The target was a GFA family protein from Gammaproteobacteria.

Target sequence: MSDPIKARCKCGAVQFTANSQPLIQFVCHCKDCQTATGQPFAGLVFFKRKHIEISGDLGQHLFITESGKATSRDYCVKCGTVLFDQSEGFPGIIGVMQEWILGDFDFLPQSHVWVKSKLDEIIIPEGAQQFQENILQPK

Starting minibinder sequence: QNYRDGLTPEQKRRFDELLDEFHRLFGGSPFSESQIQFVIFIHVNLGLDDIEAIYEDAKDIFQ

The two are predicted to dock like this:
């Protein structure tokens, strides 16, 4: 199999290893992602929980999406780096903020989510799948 | 809107085939239609077509 995919927070206290390729990759345009990254959007790379290991102390910012699903953004308690995204709607997977993945990781998102909140100046590539809100569709 | 709409014509064909096969083989599964289509969408985007793996991924993701 391929080499593990690794990430760590800015200070190194939180470390992540995935022993699989990503399940799905997407760009999130929601306002919370814009705030968390200080950028127009966040790149997220999702893995099955059963294939990952995480060490270090994490805090959580909890919120409820419009679909009613509990969601958390996990951060290093020492340096504040926001690393992970988890959702009650997808209990078996965890998302990693792409900017903290180590090495020459090819971020290849197929989808853009929360496009309703996209900044006007951002251009979504032709052919990318777009979702006005979350990728998990209600009903 | 739905997972199918953003796919290429070839991907749509694979999506439809896998969805029909999933319902045929695993009718009565505990997953919602949206959950089933999400996993099929993932597999189609990755170029995969193993129906048993789709069922296992649905279990891993949603259970």

All structures here were modelled, and every effect on binding is a prediction rather than a measurement.

## Trial 1: Y3L/D60F

Y3L/D60F was expected to weaken the complex greatly relative to the starting design, which remained the reference. In the binder's N-terminal loop, leucine still lay against target F131 and I135 but lacked the tyrosine's hydrogen bond to the I135 backbone. In binder helix 3, phenylalanine stayed beside target K48 and K50 but could not form the aspartate's salt bridges. Either lost polar interaction could have been costly.

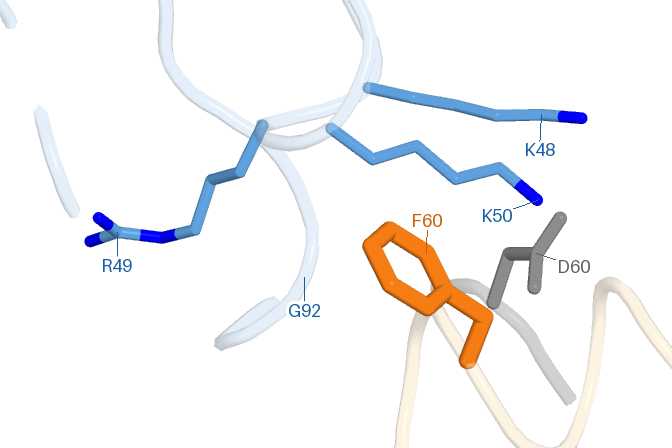
D60F beside target K48, K50 and G92, with the old side chain gray, the new one orange and target residues blue. These views use one predicted model apiece and draw its polar contacts as dashes; the discussion ignores those that don't recur across predictions.

## Trial 2: G6K/L46K

With G6K/L46K, predicted binding improved. Glycine in the binder's N-terminal loop had hardly reached the target, whereas lysine lay along target Q129 and F131 and hydrogen-bonded to the Q130 backbone. In binder helix 2, a leucine that only grazed target L23 became a lysine bonded to the P22 and L23 backbone. Long side chains ending in hydrogen-bond donors appeared to suit both sites. The pair was carried forward as the new reference.

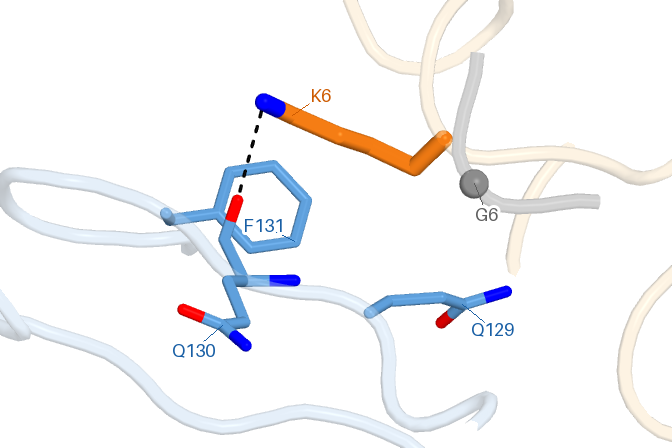
G6K beside target Q129, Q130 and F131.

## Trial 3: K6R/F41S

After K6R/F41S, the binder was predicted to hold the target more loosely than the reference did. Arginine kept the positive charge but settled against target G127, giving up the lysine's contacts with Q129, Q130 and F131. In binder helix 2, F41 had rested on target Q129, F131 and I135, and serine made no lasting contact, probably being too small. Neither replacement was kept.

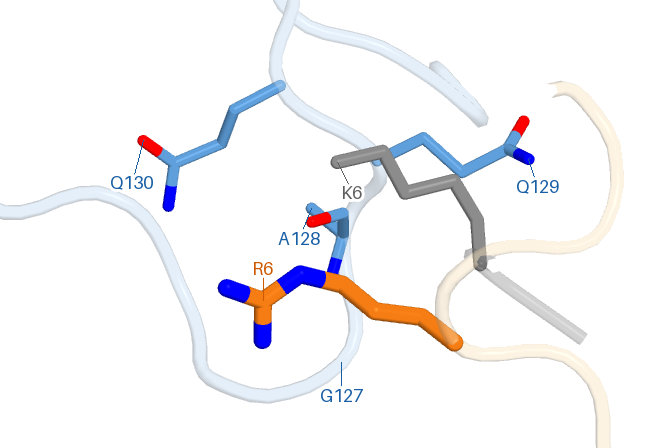
K6R near target G127, Q129 and Q130, with the old binder laid onto the new pose.

## Trial 4: K6L/F41R

Applying K6L/F41R sent predicted binding sharply down, and the reference stood. Leucine preserved the contact with target Q129 and F131 but had no donor for the Q130 backbone. Arginine hydrogen-bonded to target Q129 while abandoning F131 and I135. The new bond was apparently poor compensation for the lost bond and the lost nonpolar contact.

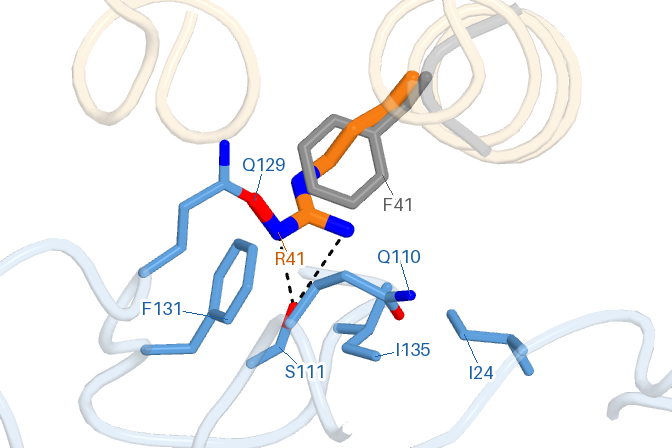
F41R near target Q129, F131 and I135.

## Trial 5: I42L/F62M

I42L/F62M was expected to leave the strength of the complex about unchanged. Leucine in binder helix 2 met target L23 and I24 as isoleucine had, and methionine in helix 3 took over the contact with target F90. Both sites seemed to accept another hydrophobic side chain of similar size, although binder F38 lost touch with target I24 and binder K46 lost its bond to target P22. The reference was retained.

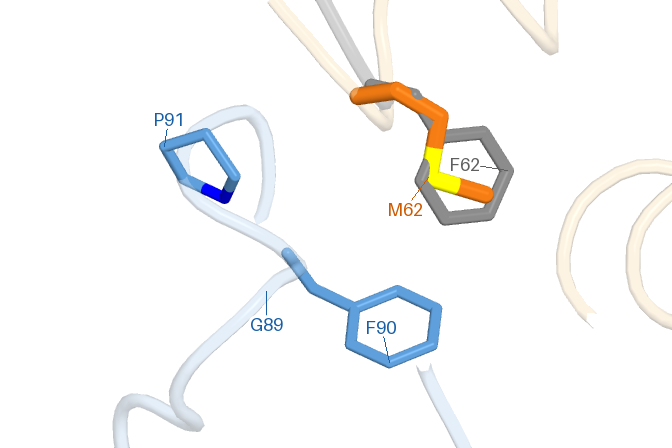
F62M beside target G89, F90 and P91.

## Trial 6: Y3F/K6L

For Y3F/K6L, the computed verdict was much poorer binding. Both replacements removed side-chain donors that had reached the target backbone, at I135 and Q130 respectively, and the binder moved on the surface. Phenylalanine now met target F90 and I135, while leucine lay among target S111, F131 and I135, with its backbone bonded to Q129. Binder F41 left target Q129 and F131, suggesting that the loop had helped to position helix 2. The pair was discarded.

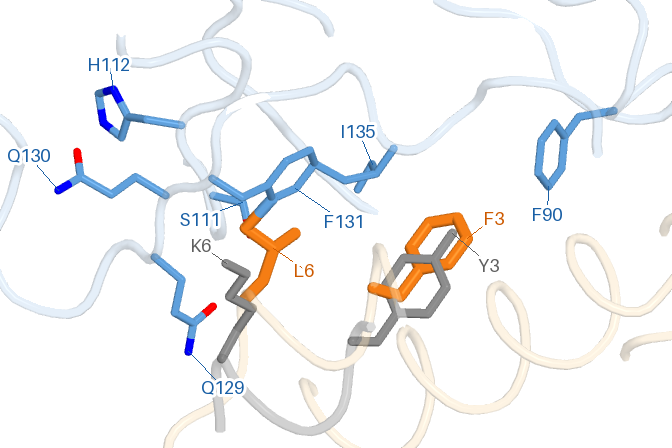
K6L and Y3F near target F90, S111, Q129, F131 and I135.

## Trial 7: K6E/L7T

After K6E/L7T, the modelled grip on the target was far looser than the reference's. Glutamate reversed the lysine's charge and lost its contact with target Q129 and F131, holding Q130 only from backbone to backbone. Threonine, next in the binder loop, was as peripheral as leucine had been. The binder changed its seating, and its Y3 left target F131 and I135 for V115, which may have added to the loss. The reference stayed.

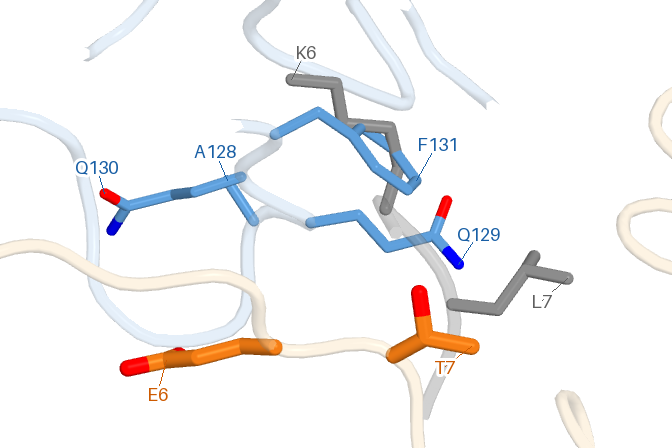
K6E and L7T near target Q129, Q130 and F131, with the old binder laid onto the new pose.

## Trial 8: F41W/K46N

With F41W/K46N applied, predicted binding fell. Tryptophan kept the phenylalanine's partners, reached target I24 and hydrogen-bonded to target Q129, but binder I42 lost its own contact with I24. The shorter asparagine bonded to target Q110 instead of the P22 and L23 backbone. Crowding by the larger ring or loss of the lysine's reach could explain the result, and neither replacement was adopted.

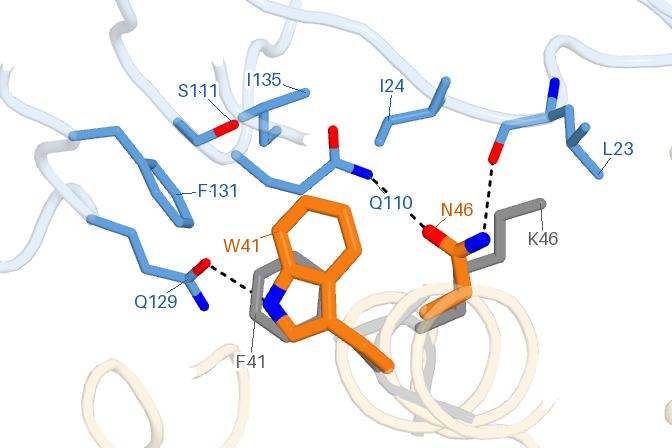
F41W and K46N near target L23, I24, Q110, Q129, F131 and I135.

## Trial 9: L7V/D57N

L7V/D57N was expected to make the complex much weaker and was set aside. Asparagine in binder helix 3 reduced a salt bridge with target K48 to a hydrogen bond. Valine pressed against target Q129 and F131, closer than leucine had, but the binder repositioned and its Y3 traded target F131 and I135 for V115 and Q132. A similar displacement had accompanied L7T, so binder L7 may have supported the loop despite making little target contact.

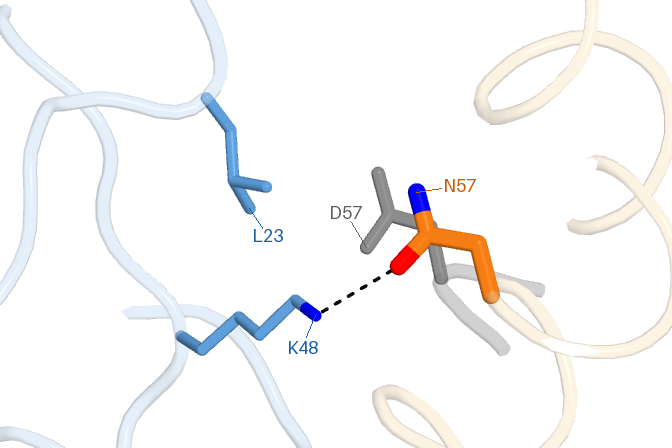
D57N beside target L23 and K48.

## Trial 10: I61W/Q63N

Under I61W/Q63N, predicted binding worsened greatly. Tryptophan in binder helix 3 kept the isoleucine's contacts with target L23 and I93 and its backbone bond to G92, while the binder's terminal residue still only brushed target P91. These local contacts did not explain the loss. Elsewhere, binder F38, I42 and D60 eased away from target I24, L23 and K48, respectively, perhaps displaced by the bulky ring. The reference was unchanged.

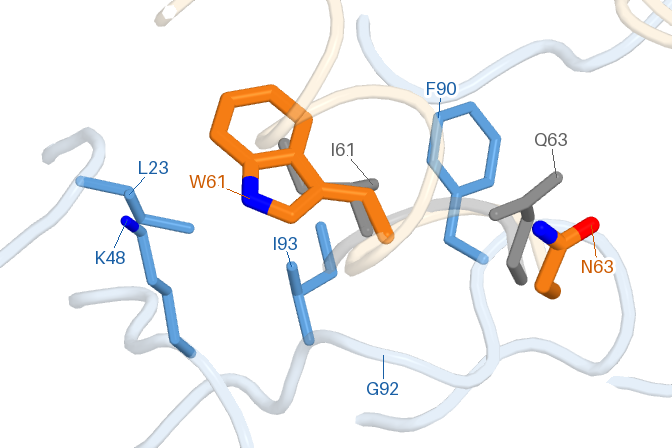
I61W and Q63N near target L23, K48, G92 and I93.

## Trial 11: F38D/F41L

After F38D/F41L, the binder was computed to hold on far less tightly than the reference, which was kept. F38, in binder helix 2, had spanned target I24, F90 and L136, whereas aspartate touched only L136. Leucine scarcely reached target I135 and left Q129 and F131. Removing both rings while bringing a charge to a hydrophobic surface probably undermined the middle of the interface.

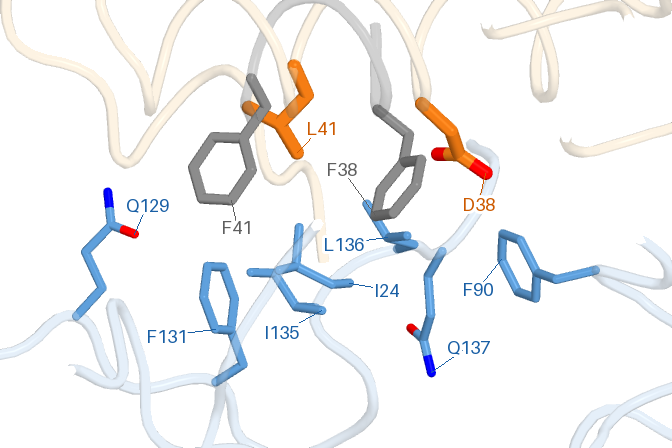
F38D and F41L near target I24, F90, F131, I135 and L136.

## Trial 12: Y3F/N45Q

Introducing Y3F/N45Q lowered predicted binding steeply. Phenylalanine kept target F131 and I135 and added L136, but had no hydroxyl for the I135 backbone. In binder helix 2, glutamine still bonded to target Q129 and replaced the asparagine's packing against Q110 with a hydrogen bond, while binder F41 lost target F131 and I135. The missing hydroxyl was a feature shared with the earlier Y3 variants, though never tested alone. The pair was dropped.

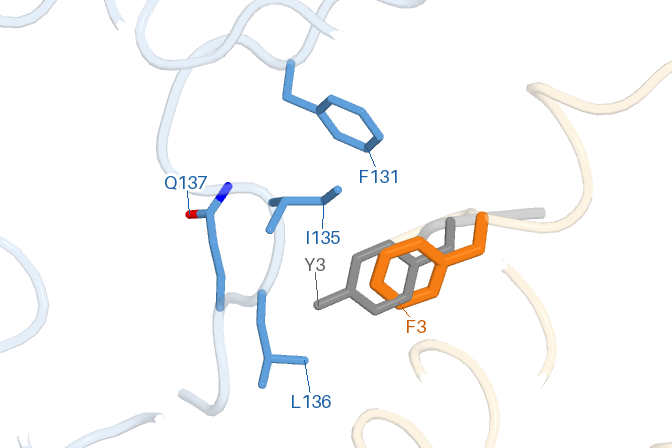
Y3F beside target F131, I135 and L136.

## Trial 13: Q1N/N2S

Q1N/N2S was expected to strengthen the complex. At the binder's N-terminus, glutamine had only skimmed target Q137, and asparagine in its place made no persistent contact. Serine, however, hydrogen-bonded to target Q137 from a position that had been unengaged. This bond plausibly secured the end of the loop, though the replacements were not tested separately. Both were carried into the new reference.

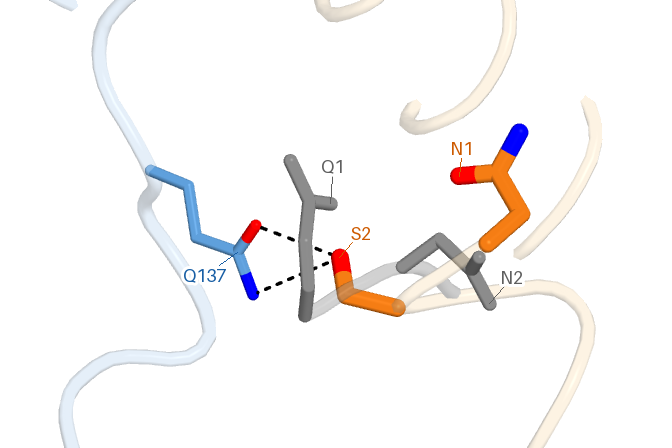
Q1N and N2S near target Q137, with the old binder laid onto the new pose.

## Trial 14: I42R/D60E

For I42R/D60E, predicted binding was far worse, and the binder could not be placed reliably, so the new contacts were unknown. Arginine introduced a charge where isoleucine had met the hydrophobic target residues L23 and I24. Glutamate kept the charge that had paired with target K48 and K50 but lengthened the side chain. The arginine seemed the harsher mismatch. The reference stood.

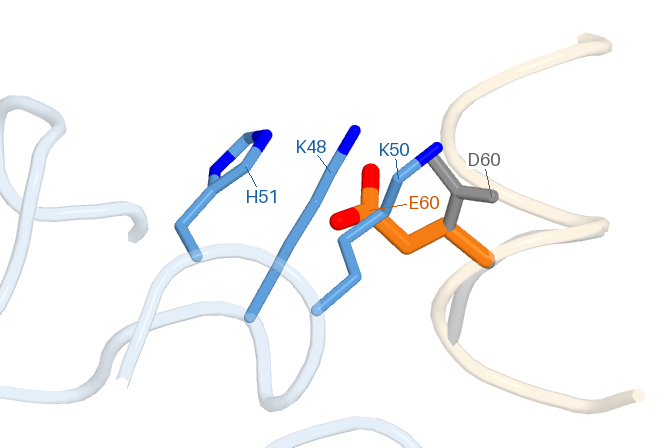
D60E near target K48 and K50, with the variant laid onto the earlier design's pose.

## Trial 15: F41M/F62M

After F41M/F62M, the predicted hold on the target was looser than the reference's. Binder M41 reached target I135 but not Q129 or F131, while binder M62 preserved the contact with target F90. Because F62M had been tolerated alongside I42L, loss of the broad F41 ring was the likelier cause. Neither replacement was retained.

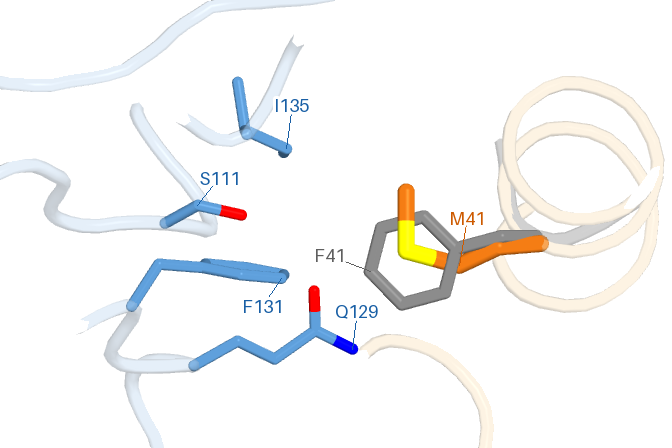
F41M near target Q129, F131 and I135.

## Trial 16: D57E/I61R

With D57E/I61R in the binder, computed binding dropped heavily, and no dependable arrangement of the complex emerged. Glutamate lengthened the acidic partner of target K48. Arginine put a positive charge where isoleucine had nestled against target L23 and I93, close to that same lysine. Such a site would probably disfavor it, although the contributions could not be separated. The pair was rejected.

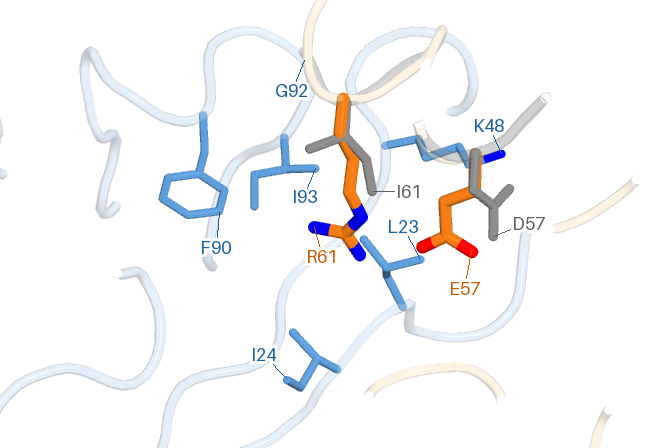
I61R and D57E near target L23, K48 and I93, with the variant laid onto the earlier design's pose.

## Trial 17: F41I/D57N

F41I/D57N was expected to weaken the complex severely, and the binder's position was left uncertain. Isoleucine substituted a shorter, branched side chain for the ring that had covered target Q129, F131 and I135. Asparagine removed the charge that had paired with target K48. Losses at these separate sites may have compounded each other, and the reference remained.

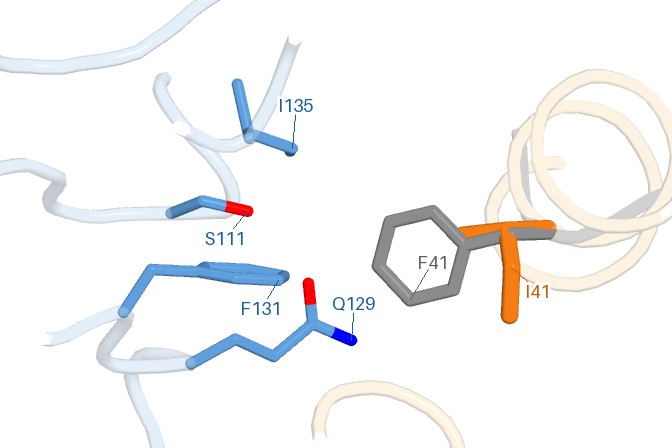
F41I near target Q129, F131 and I135, with the variant laid onto the earlier design's pose.

## Trial 18: D60L/F62P

With D60L/F62P, predicted binding worsened greatly, and the modelled complex was too uncertain to show contacts. Leucine could not reproduce the salt bridges to target K48 and K50. Proline removed the ring that had met target F90 and may have distorted the end of binder helix 3, where I61 had bonded to the target G92 backbone. Neither was carried forward.

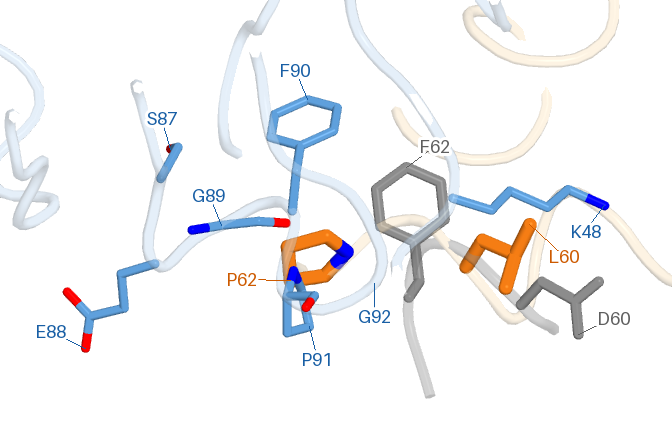
D60L and F62P near target K48, F90 and G92, with the variant laid onto the earlier design's pose.

## The resulting design

The best design carried Q1N/N2S/G6K/L46K. It was predicted to bind far better than the starting design, with a confidently modelled interface.

Final sequence: NSYRDKLTPEQKRRFDELLDEFHRLFGGSPFSESQIQFVIFIHVNKGLDDIEAIYEDAKDIFQ

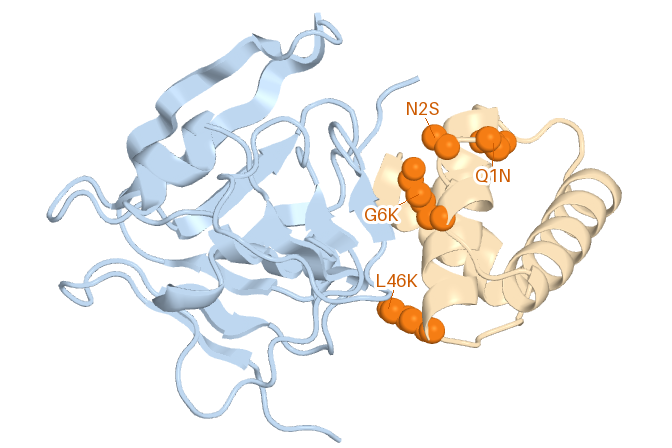
The final complex, with the target pale blue, the binder pale orange and side chains that differ from the start shown as orange spheres.

## What the target wants

The predictions favored a hydrophobic center bordered by well-placed polar groups, although paired replacements left each residue's role an inference. At the center, binder F38 covered target I24, F90 and L136, and binder F41 covered target Q129, F131 and I135. No variant replacing F41, even with tryptophan, matched its reference. Binder positions 42 and 61 suited medium aliphatic side chains against target L23, I24 and I93, and position 62 suited phenylalanine or methionine against target F90.

Around this center, the predictions favored donors that reached the target backbone: binder Y3 to I135, K6 to Q130, and K46 to P22 and L23. Binder S2 and N45 added hydrogen bonds to target Q137 and Q129, while binder D57 and D60 supplied negative charge opposite target K48 and K50.

The changes to avoid, by these predictions, were charges at the hydrophobic positions, extra bulk at binder position 61, proline at 62, loss of the aspartates, and disturbance of binder Y3, K6 or L7. Both predicted gains came from giving little-used positions at the rim a hydrogen bond while leaving the center intact.